# Minibinder mutants against a Brevundimonas KfrA domain

The target was the KfrA N-terminal DNA-binding domain-containing protein from Brevundimonas.

Target sequence: MSSRPTCLERAYQLAESGSCRDLREIAAALKREGFTGIRAQLEGRSLTNALRALCRSNFRQADEATG

Starting binder: MSKLEELEKILEEIKAELEKLPKEFSDARKDMIKQQQILIEEHKKGERVASGESTVRIFILMLENAGGVEEQPGVIERIFKLARKFYKVLAQ

Computed backbone of the complex, before any changes:
Amino acid sequence: MSSRPTCLERAYQLAESGSCRDLREIAAALKREGFTGIRAQLEGRSLTNALRALCRSNFRQADEATG
Amino acid sequence: MSKLEELEKILEEIKAELEKLPKEFSDARKDMIKQQQILIEEHKKGERVASGESTVRIFILMLENAGGVEEQPGVIERIFKLARKFYKVLAQ
Repeated sequence: MSSRPTCLERAYQLAESGSCRDLREIAAALKREGFTGIRAQLEGRSLTNALRALCRSNFRQADEATG
Repeated sequence: MSKLEELEKILEEIKAELEKLPKEFSDARKDMIKQQQILIEEHKKGERVASGESTVRIFILMLENAGGVEEQPGVIERIFKLARKFYKVLAQ
């Protein structure tokens, strides 16, 4: 394992996984994973719109969990 | 040619191709360039190594959302090839 995901690559993975509702939840997860400078790295209208669109497409309803 | 010099050369090629796109791509152009500049700066510090494939996929989505990529097929294809090359060099 010679490489690690960048902040952007991990943001994409989180959006694609369906675990996050929106960009704020992606940022919170990145913070928990130890990324820094998240806001500066995930800045830009085109980038944020793409991440939001991925969240809308992939988010699984949390109602399937025990709550 | 050093890895840094190669990355900077590829970024300049990407910038040149992005400049050929119409103005509706301006946000995507700016954001793609910013992301690659961030990675170059992180490489200078020795802090990160990118895999590249996820980043290329988000770039594709950004360009598709901006406009009709089929009206610019040669330019778009060249941008994706350059972006993959950039991330391959970065991950070495």

All structures and binding effects described here were predicted by computation, and none was measured.

## 1. Mutant I58K

I58K was predicted to destabilize the complex severely. In helix 3 of the binder, Ile58 had rested against the target's Leu8, Tyr12, Ala50 and Leu51; with lysine, no reliable binding arrangement emerged. Burying a charge in this hydrophobic patch was probably too costly. The starting design remained the baseline.

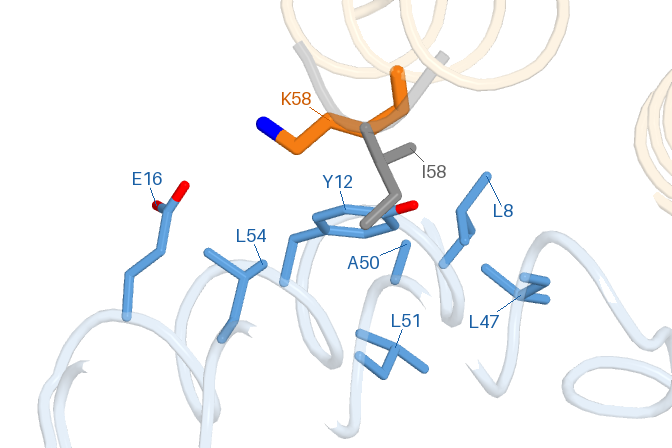
I58K near the target's Leu8, Tyr12, Ala50 and Leu51, with the old side chain gray, the new one orange and target residues blue. These views use one predicted model apiece and draw its polar contacts as dashes; the description keeps to bonds found in a majority of the models.

## 2. Mutant K34R, A50L, R57K, I58L

Together, K34R, A50L, R57K and I58L were predicted to stabilize the complex. Binder Leu58 stayed in the hydrophobic patch, exchanging the target's Ala50 for Leu47, while Lys57 retained the contact with target Tyr12. The binder's loop residue Leu50 reached target Ser3 and Arg4, and new hydrogen bonds formed to target Glu9. These gains may have outweighed the loss, with K34R, of a hydrogen bond to target Ala40 and a salt bridge to Glu43. All four mutations entered the baseline.

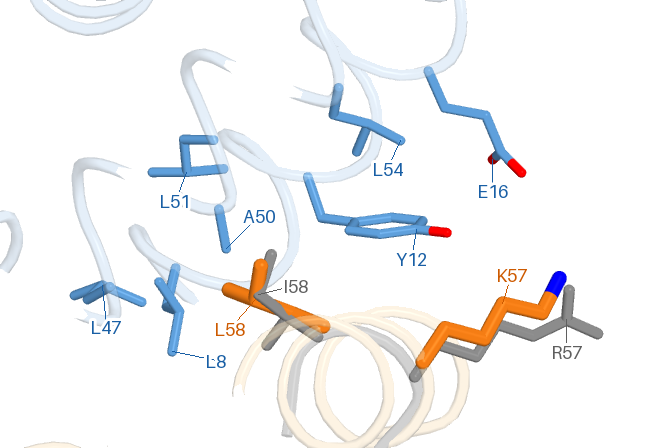
I58L and R57K beside the target's Leu8, Tyr12, Leu47 and Leu51.

## 3. Mutant L39H, R48H, L50Y, M62N

A large destabilization was predicted for L39H, R48H, L50Y and M62N, and the binder could not be placed reliably. Its Leu39 had contacted target Thr6, its loop residues 48 and 50 had faced the target's N-terminus, and its Met62 had covered target Ser46 and Leu47. Polar replacements for leucine and methionine may have spoiled nonpolar packing. The baseline stood.

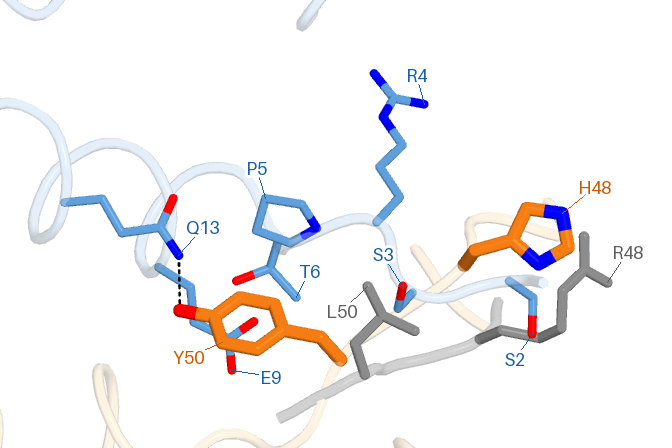
L50Y and R48H near the target's Ser3, Arg4 and Thr6.

## 4. Mutant I38M, S54D, I60Y, Y87F

The combination of I38M, S54D, I60Y and Y87F was predicted to stabilize the complex. Binder Met38, in helix 2, settled against target Gln41, which isoleucine had only grazed. Asp54 gave up serine's hydrogen bonds to target Glu9 but made one to Gln13. Binder positions 60 and 87 had no consistent target contact before or after, and Leu39 left target Thr6. No single mutation could be credited, and all four were carried forward.

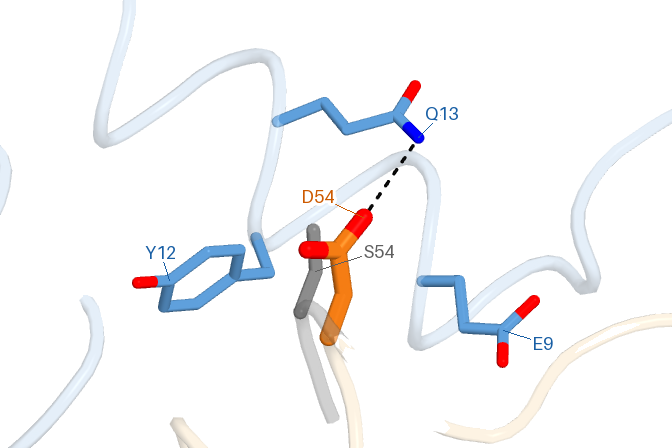
S54D beside the target's Glu9, Tyr12 and Gln13.

## 5. Mutant L50G

On its own, L50G was predicted to stabilize the complex. The binder's loop gave up its contact with target Ser3, and glycine only brushed Arg4, Thr6 and Glu9. Elsewhere, binder Gln35 gained a hydrogen bond to target Gln41. Glycine permits backbone angles that other residues resist, so it may have let the loop and neighboring helices settle better. This mutant became the baseline.

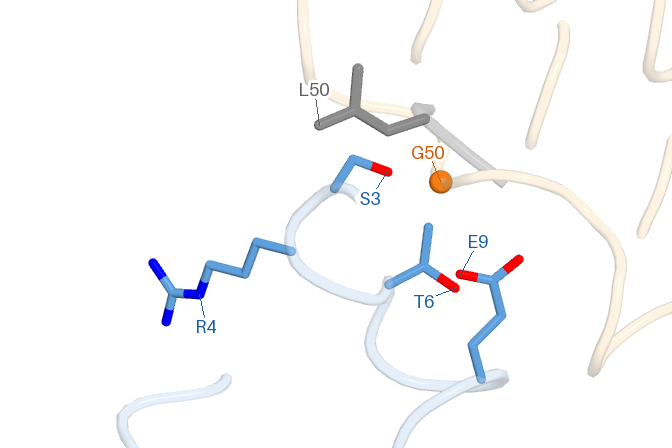
L50G near the target's Ser3, Arg4, Thr6 and Glu9.

## 6. Mutant G52S, L61R

G52S with L61R was predicted to destabilize the complex. Binder Ser52 kept the loop's backbone hydrogen bond to target Glu9 and added some packing there. Arg61, however, only skimmed target Leu54, against which leucine had rested. A charged side chain facing that nonpolar spot was the likelier cause. Neither mutation was kept.

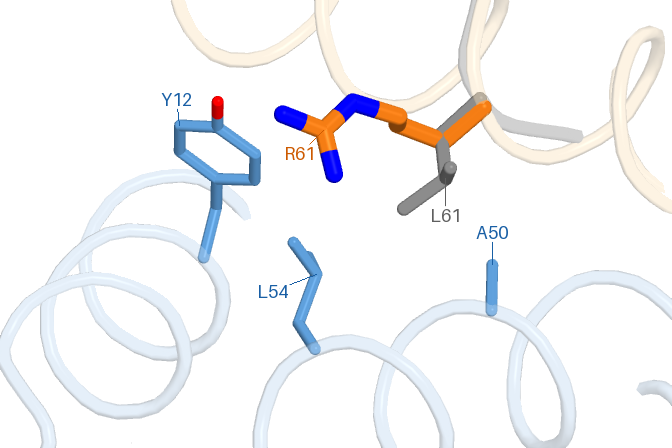
L61R beside the target's Tyr12, Ala50 and Leu54.

## 7. Mutant M38K, V49P, D54T, T55A

M38K, V49P, D54T and T55A were predicted to destabilize the complex strongly. Binder Lys38 traded packing against target Gln41 for a hydrogen bond to the Ala40 backbone, while Thr54 lost the bond to target Gln13. Binder positions 49 and 55 remained marginal contacts, though proline may have constrained the loop. The binder's Arg34, which in the baseline bonded to target Ala40, lost that bond, and Gln35 lost one to target Gln41. The baseline was unchanged.

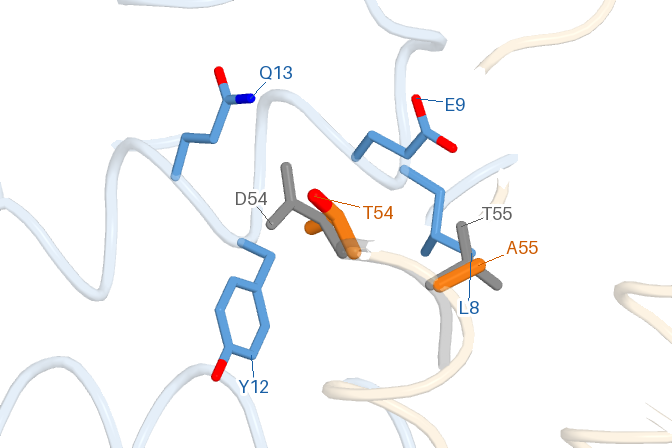
D54T and T55A near the target's Leu8, Glu9, Tyr12 and Gln13.

## 8. Mutant D27P, M38F, R48T, D54Y

D27P, M38F, R48T and D54Y left the predicted stability of the complex about the same. Binder Pro27 lost aspartate's salt bridge to target Arg45, and Arg34 lost its own to target Glu43. In return, Thr48 bonded to the backbone of target Arg4, Tyr54 lay across target Glu9, Tyr12 and Gln13, and Phe38 maintained contact with target Gln41. Gains and losses may have cancelled, and the baseline was retained.

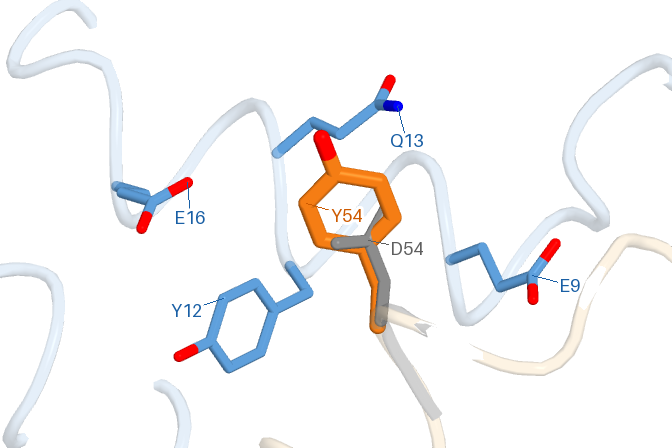
D54Y beside the target's Glu9, Tyr12, Gln13 and Glu16.

## 9. Mutant R34I, R48Y, E53S, L58N

The mutant carrying R34I, R48Y, E53S and L58N was predicted to destabilize the complex greatly, with no dependable bound structure. Binder positions 48 and 53 had been peripheral. Isoleucine could not replace Arg34's polar bonds to target Ala40 and Glu43, and Asn58 would put an amide among target Leu8, Tyr12, Leu47 and Leu51. That mismatch echoed I58K and may have contributed. Nothing was carried forward.

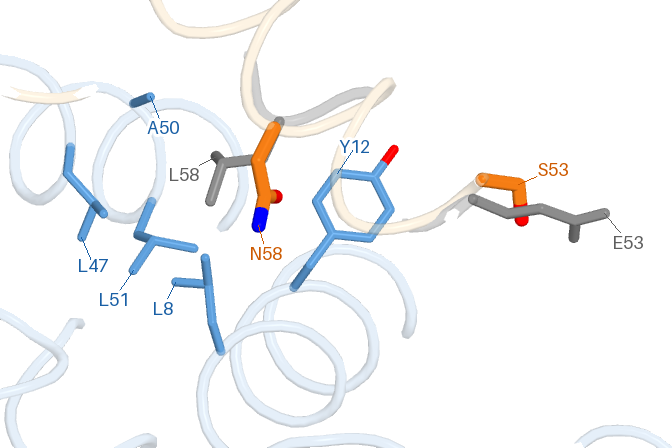
L58N and E53S, laid onto the baseline's pose, near the target's Leu8, Tyr12, Leu47 and Leu51.

## 10. Mutant D31W, G52H, D54A, T55L

Predictions for D31W, G52H, D54A and T55L showed a sharply destabilized complex. Binder Asp31, in helix 2, had hydrogen-bonded to the backbone of target Arg45, Ser46 and Leu47. A carboxylate suits the exposed backbone amides at the start of a helix, and tryptophan made none of those bonds. Binder His52 lost the bond to target Glu9, Ala54 lost that to Gln13, and Arg34 let go of target Ala40 and Glu43. New contact between binder Leu55 and target Leu8 apparently could not compensate. The baseline stood.

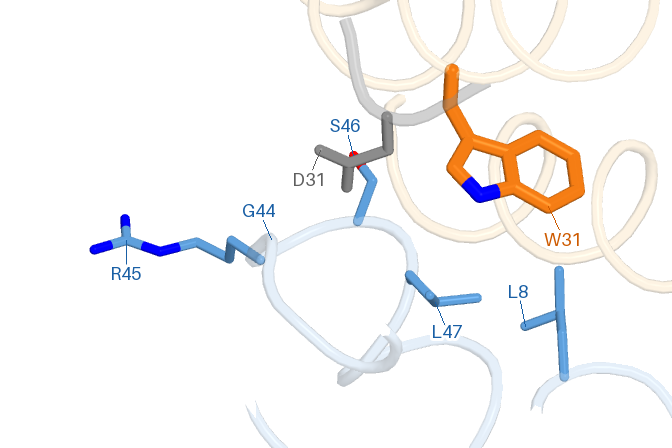
D31W beside the target's Gly44, Arg45, Ser46 and Leu47.

## 11. Mutant D31Q, E42K, L61F, N65H

D31Q, E42K, L61F and N65H were predicted to destabilize the complex heavily, leaving the binder's position uncertain. Its Glu42 and Asn65 had hardly met the target, while Leu61 had rested on target Leu54. Glutamine is longer than aspartate and neutral, so it may have fitted the target's Arg45 to Leu47 backbone poorly, though the bulkier Phe61 could also have contributed. The mutant was set aside.

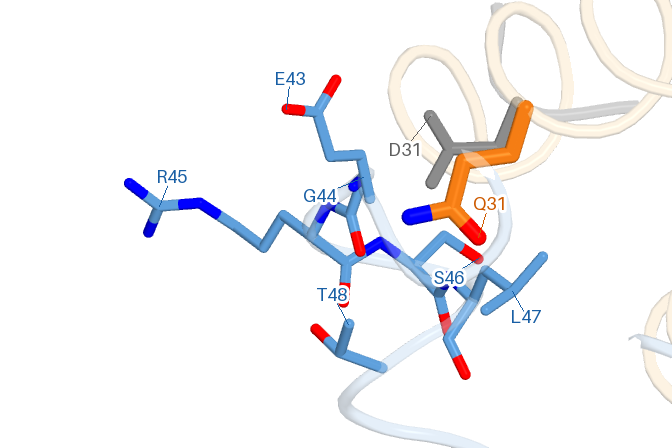
D31Q, laid onto the baseline's pose, near the target's Gly44, Arg45, Ser46 and Leu47.

## 12. Mutant G50A, D54S, K57R, L58I

G50A, D54S, K57R and L58I, each restoring a starting residue, were together predicted to destabilize the complex. Binder Ile58 held target Leu8 and Tyr12 but lost Leu47 and Leu51, suggesting that leucine's shape filled the patch better. Binder Ser54 lacked the hydrogen bond to target Gln13, and Gln35 lost one to target Gln41. Contacts at binder positions 50 and 57 changed little. The baseline was kept.

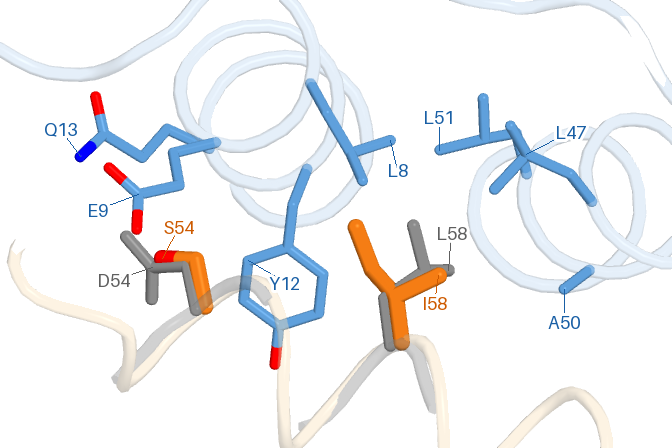
L58I and D54S beside the target's Leu8, Tyr12, Gln13, Leu47 and Leu51.

## 13. Mutant D31M, G52M

For D31M with G52M, the prediction was a large destabilization and no credible docked arrangement. Methionine could not reproduce binder Asp31's hydrogen bonds to the target backbone. At binder position 52, its bulk may also have disturbed the loop's backbone bond to target Glu9, which the smaller serine had preserved. Both mutations were dropped.

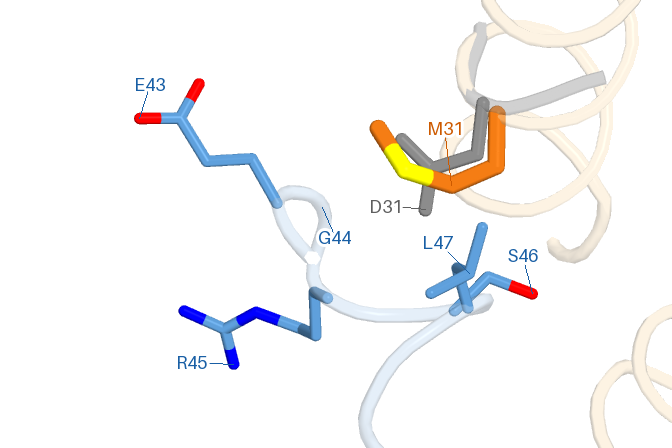
D31M, laid onto the baseline's pose, near the target's Gly44, Arg45, Ser46 and Leu47.

## 14. Mutant A28H, R34N, V49I, L61F

A28H, R34N, V49I and L61F were predicted to destabilize the complex substantially. Some contacts grew: binder His28 met target Ser46, and Phe61 spread over target Ala50, Ala53 and Leu54, while Ile49 stayed peripheral. But binder Asn34, short and uncharged, lost arginine's bonds to target Ala40 and Glu43, and Asp27 shifted from target Arg45 to Ser46. The added packing seemingly did not repay these losses, and the baseline remained.

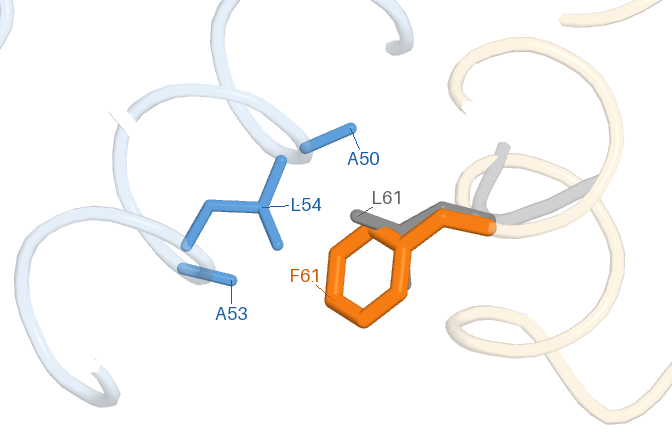
L61F beside the target's Ala50, Ala53 and Leu54.

## 15. Mutant D31N, Q35L

Pairing D31N with Q35L was predicted to destabilize the complex markedly. Binder Asn31 bonded to target Ser46 but lost aspartate's backbone bonds, suggesting that similar size was insufficient without the charge. Binder Leu35 kept contact with target Leu8 but lost Leu47 and glutamine's hydrogen bonds to Gln41. Binder Arg34 also exchanged its salt bridge with target Glu43 for a backbone bond. Neither mutation was adopted.

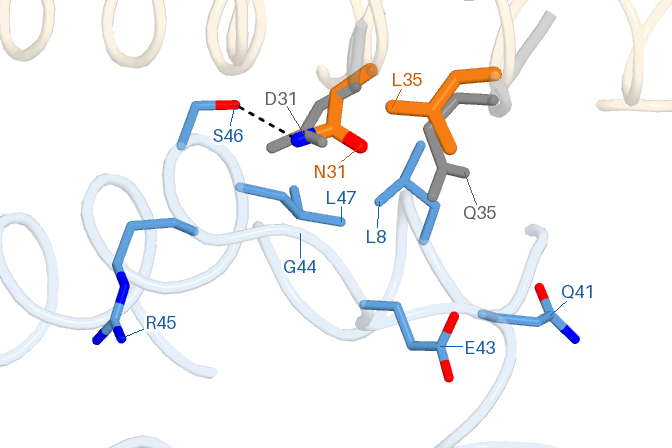
D31N and Q35L near the target's Leu8, Gln41, Arg45, Ser46 and Leu47.

## 16. Mutant E42A, L61V

E42A with L61V was predicted to stabilize the complex. Binder Val61 contacted target Ala50 as well as Leu54, and Thr55 closed onto target Leu8, although Gln35 lost a hydrogen bond to target Gln41. Binder Ala42 gave up only a faint touch on that same residue. The compact valine may have let helix 3 sit more snugly, but its effect was not isolated. Both mutations joined the baseline.

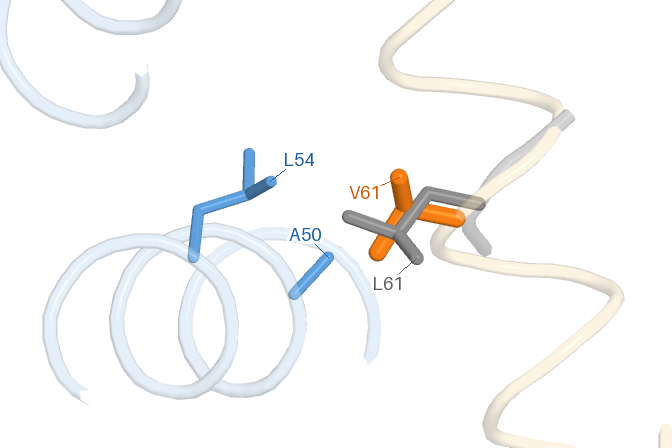
L61V beside the target's Ala50 and Leu54.

## 17. Mutant D27E, Q35F, D54T, M62F

D27E, Q35F, D54T and M62F were predicted to destabilize the complex drastically, and no reliable pose was found. Binder Gln35 and Met62 had both contacted target Leu47, where rigid rings may have been too crowded. Phe35 also could not bond to the backbone of target Gln41, and the other mutations altered binder residues facing target Arg45 and Gln13. The baseline was unchanged.

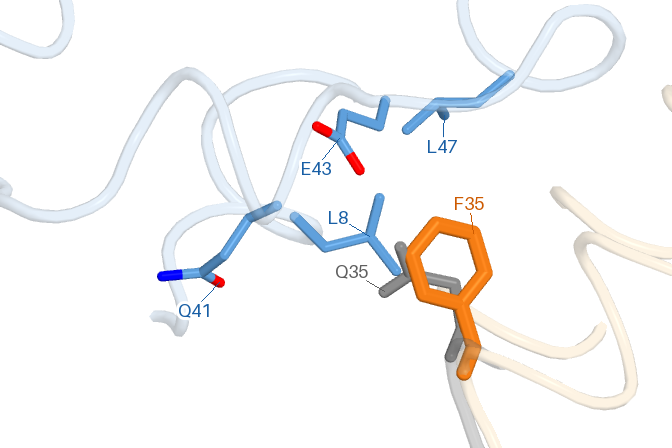
Q35F near the target's Leu8, Gln41, Glu43 and Leu47.

## The final design and what the target favored

The best design was mutant 16, whose complex was confidently modelled and predicted to be far more stable than the starting one. It carried K34R, I38M, E42A, A50G, S54D, R57K, I58L, I60Y, L61V and Y87F.

Final binder: MSKLEELEKILEEIKAELEKLPKEFSDARKDMIRQQQMLIEAHKKGERVGSGEDTVKLFYVMLENAGGVEEQPGVIERIFKLARKFFKVLAQ

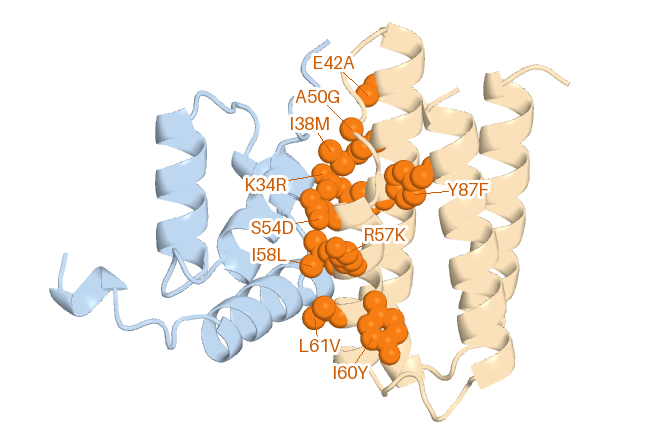
The whole final complex, with the target pale blue, the binder pale orange and side chains that differ from the start as orange spheres.

On binder helix 2, the predictions favored Asp31 against the backbone of target Arg45 to Leu47. Every mutant replacing it fared far worse, though each carried other mutations. They also favored a long, positive side chain at 34 for target Ala40 and Glu43, glutamine at 35 for the Gln41 backbone, and a nonpolar residue such as methionine at 38.

On binder helix 3, they favored leucine at 58 against target Leu8, Tyr12 and Leu51, compact valine at 61 against target Ala50 and Leu54, and flexible methionine at 62 over target Leu47. Position 54 appeared more tolerant, with aspartate bonding to target Gln13 despite sitting near the like-charged Glu16. In the binder's loop, glycine was preferred to leucine at 50, and a small residue at 52 preserved the backbone bond to target Glu9.

The clearest thing to avoid was a charge at binder position 58. Combined mutants also argued against polar residues at 58, 61 or 62, bulk at 52, and trading the hydrogen bonds of 31, 34 and 35 for nonpolar contact.